The target is UPF0235 protein DSZ28_01075 from Gammaproteobacteria: MTSLRIKVVPGASRSEIAGWLNDRLKVRVAAVPENGKANRAVEDLLSKALGISSRQVHITAGTQSPRKTVEIEGLSLLDIKNQLGANNT

The starting nanobody, numbered sequentially along its chain: QVQLQESGGGLVQAGGSLRLSCAASGSISSLHLLGWYRQAPGKEREFVAGILYNGSARYADSVKGRFTISRDNDTVYLQMNSLKPEDTAVYYCAALVRIRPGGIAFTDYWGQGTQVTVSS

Folding the sequences together gives this model.
Amino acid sequence: MTSLRIKVVPGASRSEIAGWLNDRLKVRVAAVPENGKANRAVEDLLSKALGISSRQVHITAGTQSPRKTVEIEGLSLLDIKNQLGANNT
Amino acid sequence: QVQLQESGGGLVQAGGSLRLSCAASGSISSLHLLGWYRQAPGKEREFVAGILYNGSARYADSVKGRFTISRDNDTVYLQMNSLKPEDTAVYYCAALVRIRPGGIAFTDYWGQGTQVTVSS
């Protein structure tokens, strides 16, 4: 289980991972912030970007906040950073 | 646009094996992931296995050790061994194509689906 800190911008024109701000991953989502839609969009985007099941991605803190913690099963933080461009290339 | 051509489904007894294939063609230069999702009746579509753009293979926990994904050019193969009744589903080839290089955002392409039925 790996904890990933993120910052979410809901209501964007499209859902995307927009890069890193220090140790926090910036994520834009097209979903509105109603009825948990933005949280589901974040989980969906991350699962696709990392090539894992959506069951392996859980928002565990900050469900009502743009600053959230995501628990990710089956990948190390290094794996996540490599797949999402944190080590730059 | 991306076209996906699937084959290999069928009926098999528990413990048996099947091999699925999916050939991708079209605008695939920005391919992020090519792989397989599945959907059983009454359930949501779920990730099964995929090859990421960097060549890494990914597997759902429920199939690790039983399924093997491989890629030859723009075709991926899913070898499914030790099949269980719980593996019964429609299997969809999926291609996740990046929209632009400035971030990670996708257009999803899906095959028509192929039925896999595992009898006990």
């Amino acid at each position: 289980m790996t904890s990933l800190r993120i910052k979410v911008v809901p209501g964007a024109s499209r859902s995307e991972i927009a890069g890193w701000l220090n140790d926090r991953l910036k994520v834009r989502v097209a979903a509105v912030p109603e009825n948990g839609k933005a949280n589901r969009a974040v989980e969906d985007l991350l699962s696709k970007a990392l090539g894992i099941s959506s069951r392996q991605v859980h928002i565990t803190a900050g469900t009502q906040s743009p600053r959230k913690t995501v628990e990710i099963e089956g990948l190390s933080l290094l794996d996540i950073k490599n797949q999402l461009g944190a080590n730059n290339t | 646009q991306v076209q996906l051509q699937e084959s290999g489904g069928g009926l098999v007894q528990a413990g048996g094996s099947l091999r699925l294939s999916c050939a991708a063609s079209g605008s695939i230069s920005s391919l992020h992931l090519l792989g397989w999702y599945r959907q059983a009746p009454g359930k949501e579509r779920e990730f099964v296995a995929g090859i990421l753009y960097n060549g890494s293979a990914r597997y759902a926990d429920s199939v690790k050790g039983r399924f093997t994904i491989s890629r030859d050019n723009d075709t991926v193969y899913l070898q499914m061994n030790s099949l269980k009744p719980e593996d019964t589903a429609v299997y969809y080839c999926a291609a996740l194509v990046r929209i632009r290089p400035g971030g990670i955002a996708f257009t999803d392409y899906w095959g028509q689906g192929t039925q896999v039925t595992v009898s006990s």

Every structure and binding outcome here is computed, not measured.

Q: Is the nanobody substitution F106L bad news for predicted binding?

A: No, predicted binding rises, and this candidate becomes the best design so far. In CDR3, F106 lies against target helix residues L45, K48 and A49, while leucine keeps only K48. The smaller side chain may fit more easily, though the contacts alone do not explain the gain.

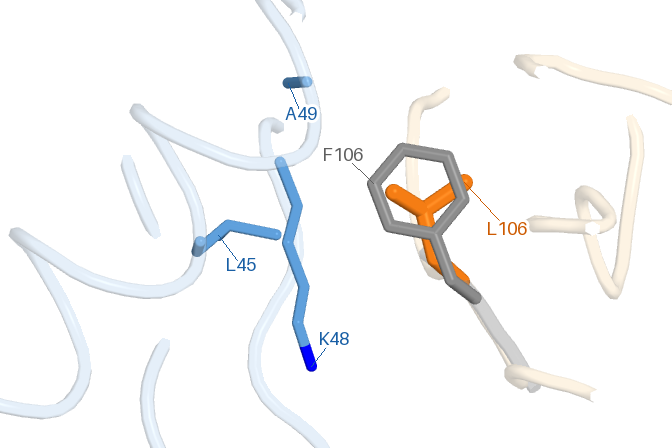
F106L beside target L45, K48 and A49, with the old side chain gray, the new one orange and target residues blue. Only one of the repeated predictions is pictured each time, with dashes for its possible hydrogen bonds; the text follows the consensus of the predictions, so the two can differ.

Q: Is the I104V candidate predicted to gain or lose affinity?

A: It is predicted to lose a great deal. I104 in CDR3 touches target L84 and forms a backbone-to-backbone hydrogen bond with target strand residue I17. Valine touches I17 and A18 but loses both that bond and L84, suggesting that isoleucine helps seat the loop against the strand.

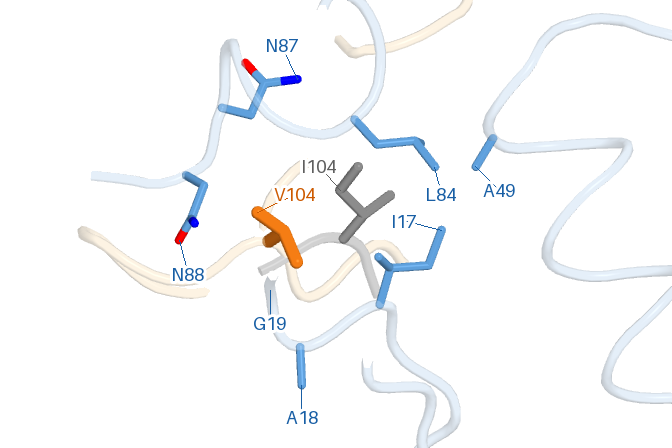
I104V with target I17, A18 and L84.

Q: Is L52F+S56N+L96R+I99R predicted to bind more weakly than the best design so far, or more strongly?

A: Far more weakly, the prediction says. Beforehand, CDR2's L52 touches target Q83, S56 has no lasting partner, and CDR3's L96 and I99 meet target K48 and R14. The candidate cannot be placed reliably. Putting arginines beside positive target residues may cause repulsion, but no substitution is tested alone.

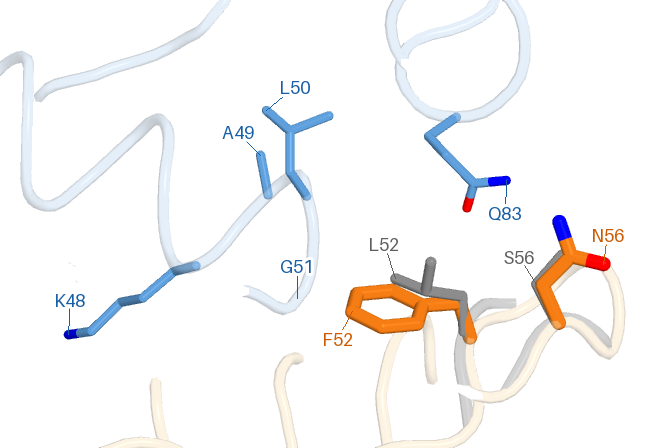
L52F and S56N laid onto the earlier pose, near target L50, G51 and Q83.

Q: Does L96Y spell trouble for predicted binding?

A: Yes, predicted binding suffers badly. L96 rests against target K48, whose long hydrocarbon stem suits a nonpolar neighbor. Tyrosine adds a ring and a polar hydroxyl, and with no dependable pose, the cause of the loss stays open.

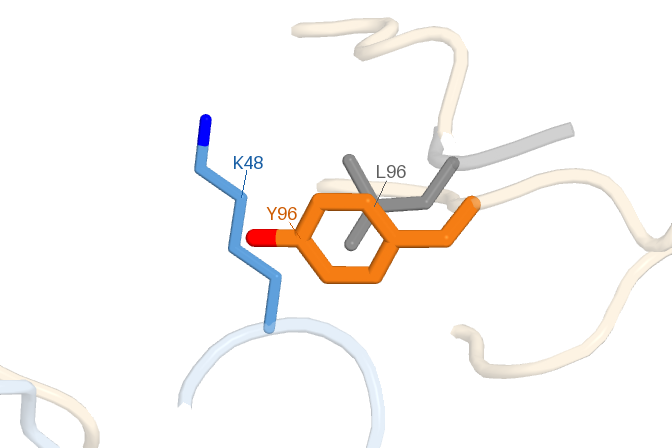
L96Y beside target K48.

Q: Should we expect L33F+L96F to gain or lose affinity?

A: Expect a gain, and both substitutions are carried forward. In CDR1, L33 only grazes target K48 and G51, whereas F33 settles against G51. F96 keeps the K48 contact. Its success hints that tyrosine's hydroxyl was the earlier problem, although F33 also differs and neither substitution can take sole credit.

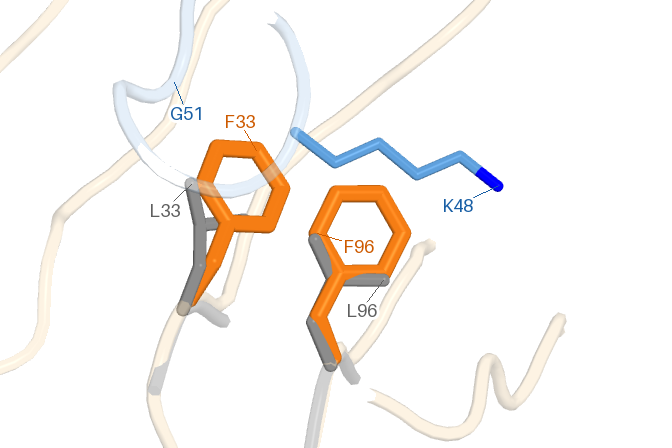
L96F and L33F with target K48 and G51.

Q: Is L52D+S56T+G102Y+I104Y predicted to be a weaker or a stronger binder?

A: Much weaker, by the prediction, and no convincing pose emerges. L52 had rested on target L50 and Q83, with S56 brushing Q83. In CDR3, G102 and I104 had made backbone hydrogen bonds to target T89 and I17. A charge in a nonpolar contact or bulky rings in the loop could each be responsible.

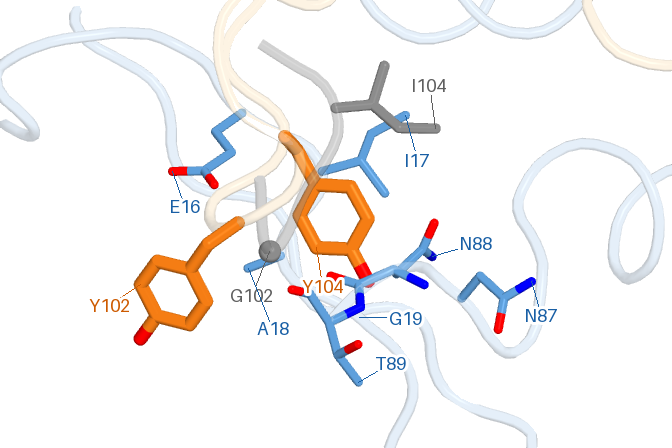
I104Y and G102Y laid onto the earlier pose, near target I17, A18 and T89.

Q: Is H32N+I99K+I104N+T107W bad news for modelled binding?

A: Yes, modelled binding falls sharply, and the nanobody shifts position. CDR1 residue 32 trades its hold on target A49 for hydrogen bonds with Q83. In CDR3, K99 loses isoleucine's contact with target R14, and N104 loses the I17 backbone bond and L84. W107 turns a faint R14 contact into a firm one and bonds to target E16, but the new contacts apparently cannot compensate.

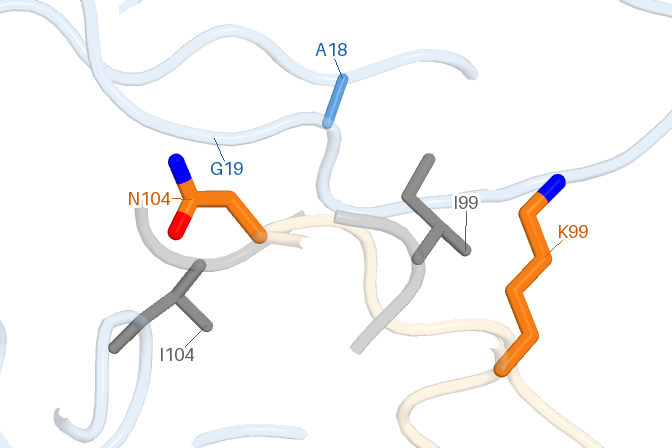
I104N and I99K near target A18 and G19, with the old binder laid onto the new pose.

Q: Is I28T+G103T likely to raise or lower predicted affinity?

A: Likely neither; predicted affinity holds, and the pair is not kept. CDR1 position 28 has no regular contact before or after. In CDR3, G103 skims target E16, I17, N88 and T89, while threonine hydrogen-bonds to E16 without any clear net benefit.

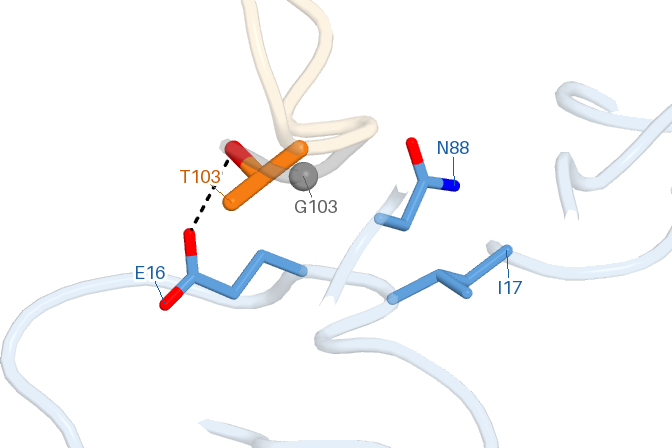
G103T with target E16, I17 and N88.

Q: Is H32Y+R100S+G102V+G103T expected to bind more weakly or more strongly?

A: More strongly, the prediction says, and the whole set joins the best design so far. Y32 retains histidine's contact and backbone hydrogen bond with target A49 and adds a bond to Q83. In CDR3, S100 removes a positive charge near target R14, at the cost of a salt bridge to E16. V102 gives up the backbone bond to target T89, while T103 bonds to E16 and nestles against E16 and A18. The added bonds and relieved repulsion may outweigh the losses, but the credit belongs to the group.

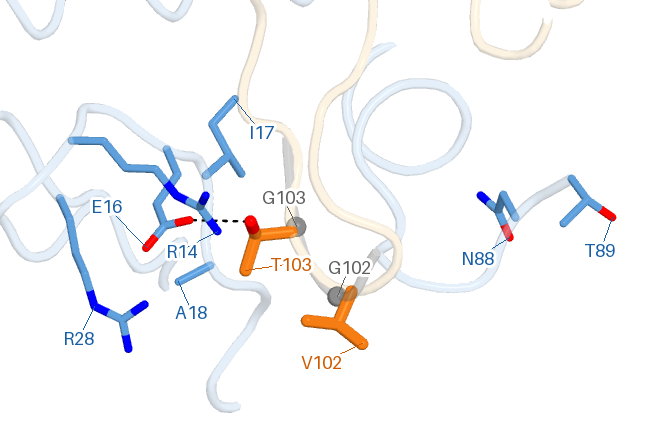
G103T and G102V with target E16, A18 and T89.

Q: Does F33L+R98Y hurt predicted binding?

A: Yes, severely. Restoring leucine at 33 removes a now faint contact with target G51, and CDR3 position 98 has no stable partner as arginine or tyrosine. Yet the pose moves, and the nanobody's F47, L52 and N54 lose contacts with target S53, L50 and Q83, respectively. One or both positions may support the loops indirectly.

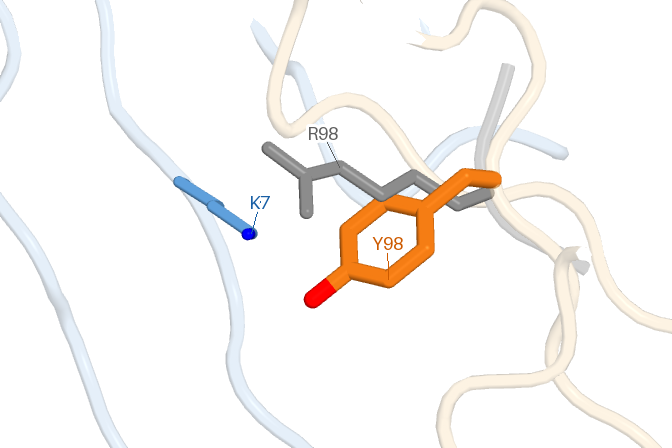
R98Y and target K7, with the old binder laid onto the new pose.

Q: Is the I99T+L106E candidate expected to gain or lose affinity?

A: It is expected to lose heavily, and it finds no trustworthy pose. I99 had only brushed target R14, while L106 lay against K48. Glutamate might seem a natural partner for lysine, but this spot may need nonpolar contact instead. I99T could also contribute.

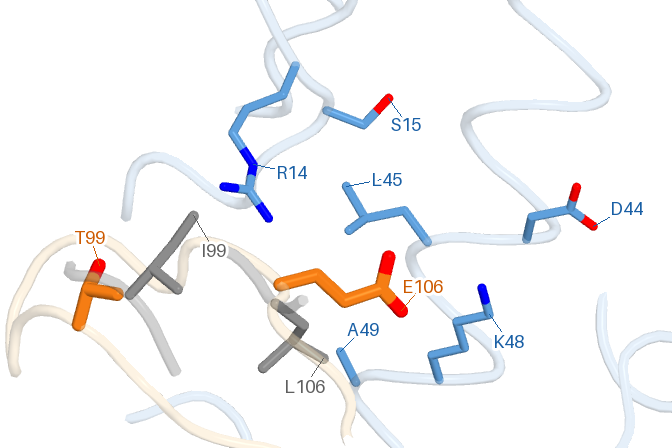
L106E and I99T with target R14, L45, K48 and A49.

Q: Would L52F+Y53T+I104L+A105T weaken or strengthen predicted binding?

A: Weaken it, most likely. In CDR2, F52 adds target A49 to leucine's contacts, and T53 loses a light touch on Q83. In CDR3, L104 keeps the bond to target I17 but loses L84, while T105 keeps R14 and bonds to E16. The nanobody's N54 and L106 also let go of target Q83 and K48, so these losses may outweigh the additions.

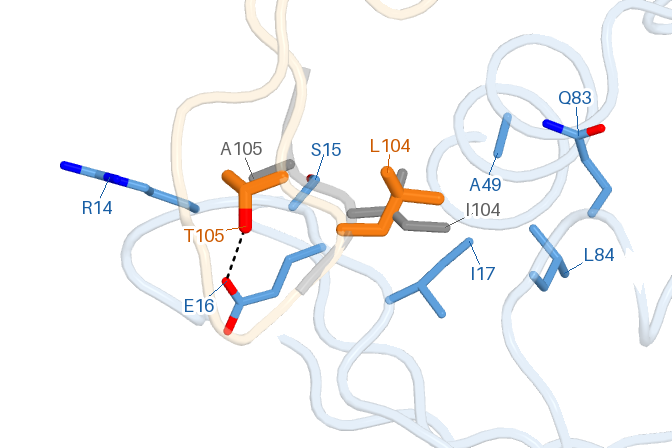
I104L and A105T with target R14, E16, I17 and L84.

Q: Is L52D+F96W+S100N+D108G bad news for predicted binding?

A: Yes, very bad, with no reliable placement. L52 had covered target L50, G51 and Q83, and S100 had grazed R14. F96 had leaned on target K48, to which CDR3's D108 made a salt bridge. Losing that bridge and putting a charge at 52 are plausible causes, though neither is isolated.

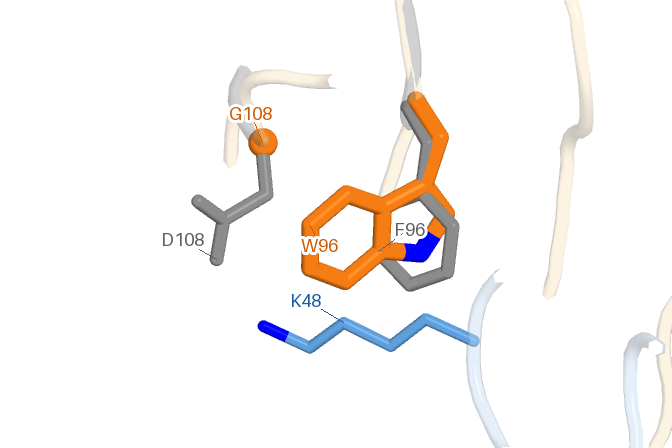
F96W and D108G laid onto the earlier pose, beside target K48.

Q: Should T103E+I104W gain or lose predicted affinity?

A: It is predicted to lose a lot. E103 forms a salt bridge with target R14, but replaces threonine's hydrogen bond to E16 with a like-charge encounter. W104 keeps target I17 and L84 and adds A49, while CDR2 loses contacts with target L50 and Q83. Repulsion, extra bulk or both may be to blame.

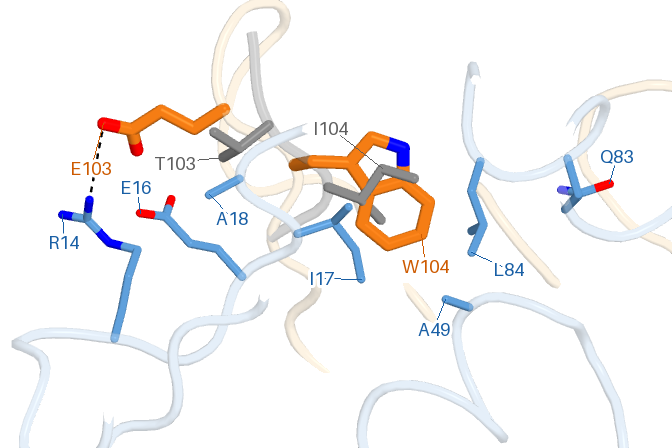
I104W and T103E with target R14, E16, I17, A49 and L84.

Q: Is N54V+F96W predicted to bind more weakly or more strongly?

A: Probably neither; the prediction is roughly equal, and the best design so far stays. In CDR2, V54 cannot make asparagine's hydrogen bond to target Q83. W96 stays against target K48 and adds a hydrogen bond to its backbone. The effects may cancel, and position 96 evidently has room for a large ring.

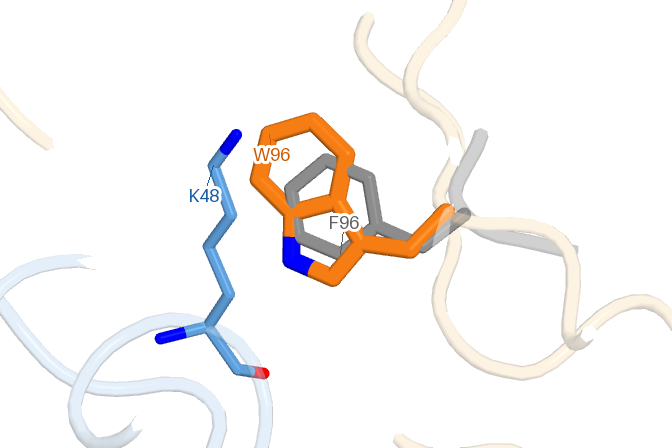
F96W beside target K48.

Q: Does L106D spell trouble for modelled binding?

A: Yes, modelled binding drops steeply, and the pose becomes uncertain. Short, charged aspartate replaces the leucine lying against target K48. This lone substitution supports the idea that 106 needs a nonpolar side chain, despite the positive charge nearby.

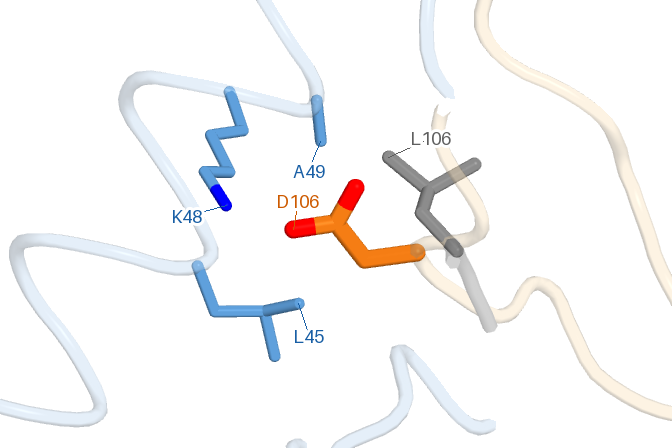
L106D with target L45, K48 and A49.

Q: Is Y32F+D108E likely to gain or lose predicted affinity?

A: Likely neither, and the pair is not adopted. F32 still rests on target A49 but loses the hydrogen bonds to A49 and Q83, suggesting that they are dispensable here. E108 preserves the salt bridge and lies along target K48, but approaches the like-charged D44, while the nanobody's L106 loses its K48 contact.

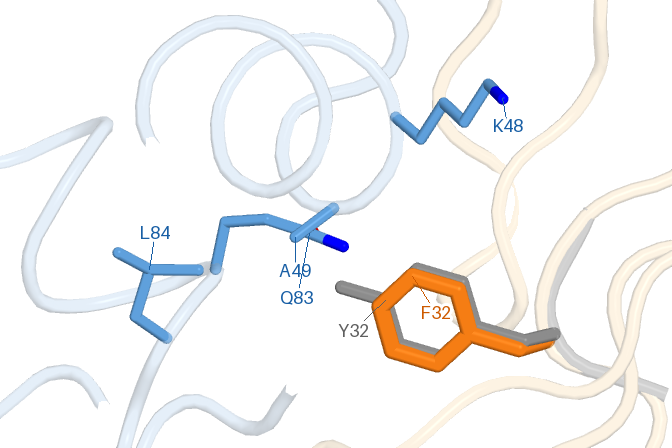
Y32F with target A49 and Q83.

Q: Is I104T expected to bind more weakly than the best design so far, or more strongly?

A: Far more weakly, by the prediction, with no credible pose. Isoleucine fits against target I17 and L84 while its backbone bonds to I17. Threonine branches similarly but is shorter and polar. Since valine also fares poorly, isoleucine's full nonpolar reach seems to matter.

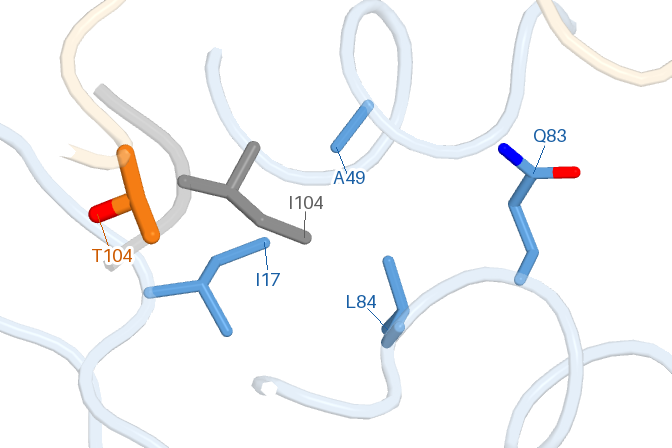
I104T laid onto the earlier pose, near target I17 and L84.

Q: Is T103I+A105Q bad news for predicted binding?

A: Yes, predicted binding suffers greatly. I103 still touches target E16 and A18 but lacks the hydroxyl that bonded to E16. Q105 keeps alanine's contact with target R14 and makes its own bond to E16. The contacts do not readily explain so large a loss.

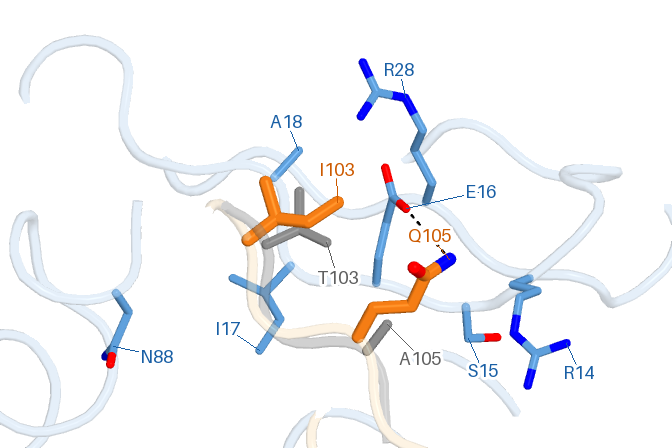
T103I and A105Q with target R14, E16 and A18.

The best design overall carries H32Y+L33F+L96F+R100S+G102V+G103T+F106L. It has a confidently modelled interface and is predicted to bind far better than the start.

Its sequence is: QVQLQESGGGLVQAGGSLRLSCAASGSISSLYFLGWYRQAPGKEREFVAGILYNGSARYADSVKGRFTISRDNDTVYLQMNSLKPEDTAVYYCAAFVRISPVTIALTDYWGQGTQVTVSS

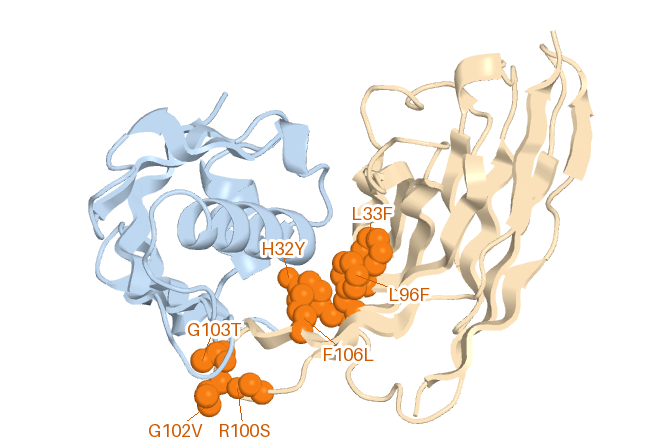
The final complex, with the target pale blue, the binder pale orange and side chains that differ from the start as orange spheres.

The predictions favor a binder that holds both the target's strand around I17 and its helix around K48. On the strand, they favor isoleucine at binder position 104, touching target I17 and L84 with its backbone bonded to I17. Beside it sit T103, bonded to target E16, and a small A105, both supported only by combined substitutions. Around target K48, they favor leucine at 106, phenylalanine or perhaps tryptophan at 96, and an acidic side chain at 108.

The favored design also has aromatic rings at 32 and 33, near target A49 and G51, and a nonpolar L52 against target L50. Its R58 bonds to the backbone of target L50, while framework F47 covers target G51 to S53 and E46 pairs with target R55, though these three binder positions are never varied.

The predictions argue against shorter or polar residues at 104, acids at 106 and tyrosine at 96. More tentatively, they disfavor aspartate at 52 and like charges facing target R14, E16 or K48. Extra hydrogen bonds rarely seem to repay a disturbed nonpolar fit.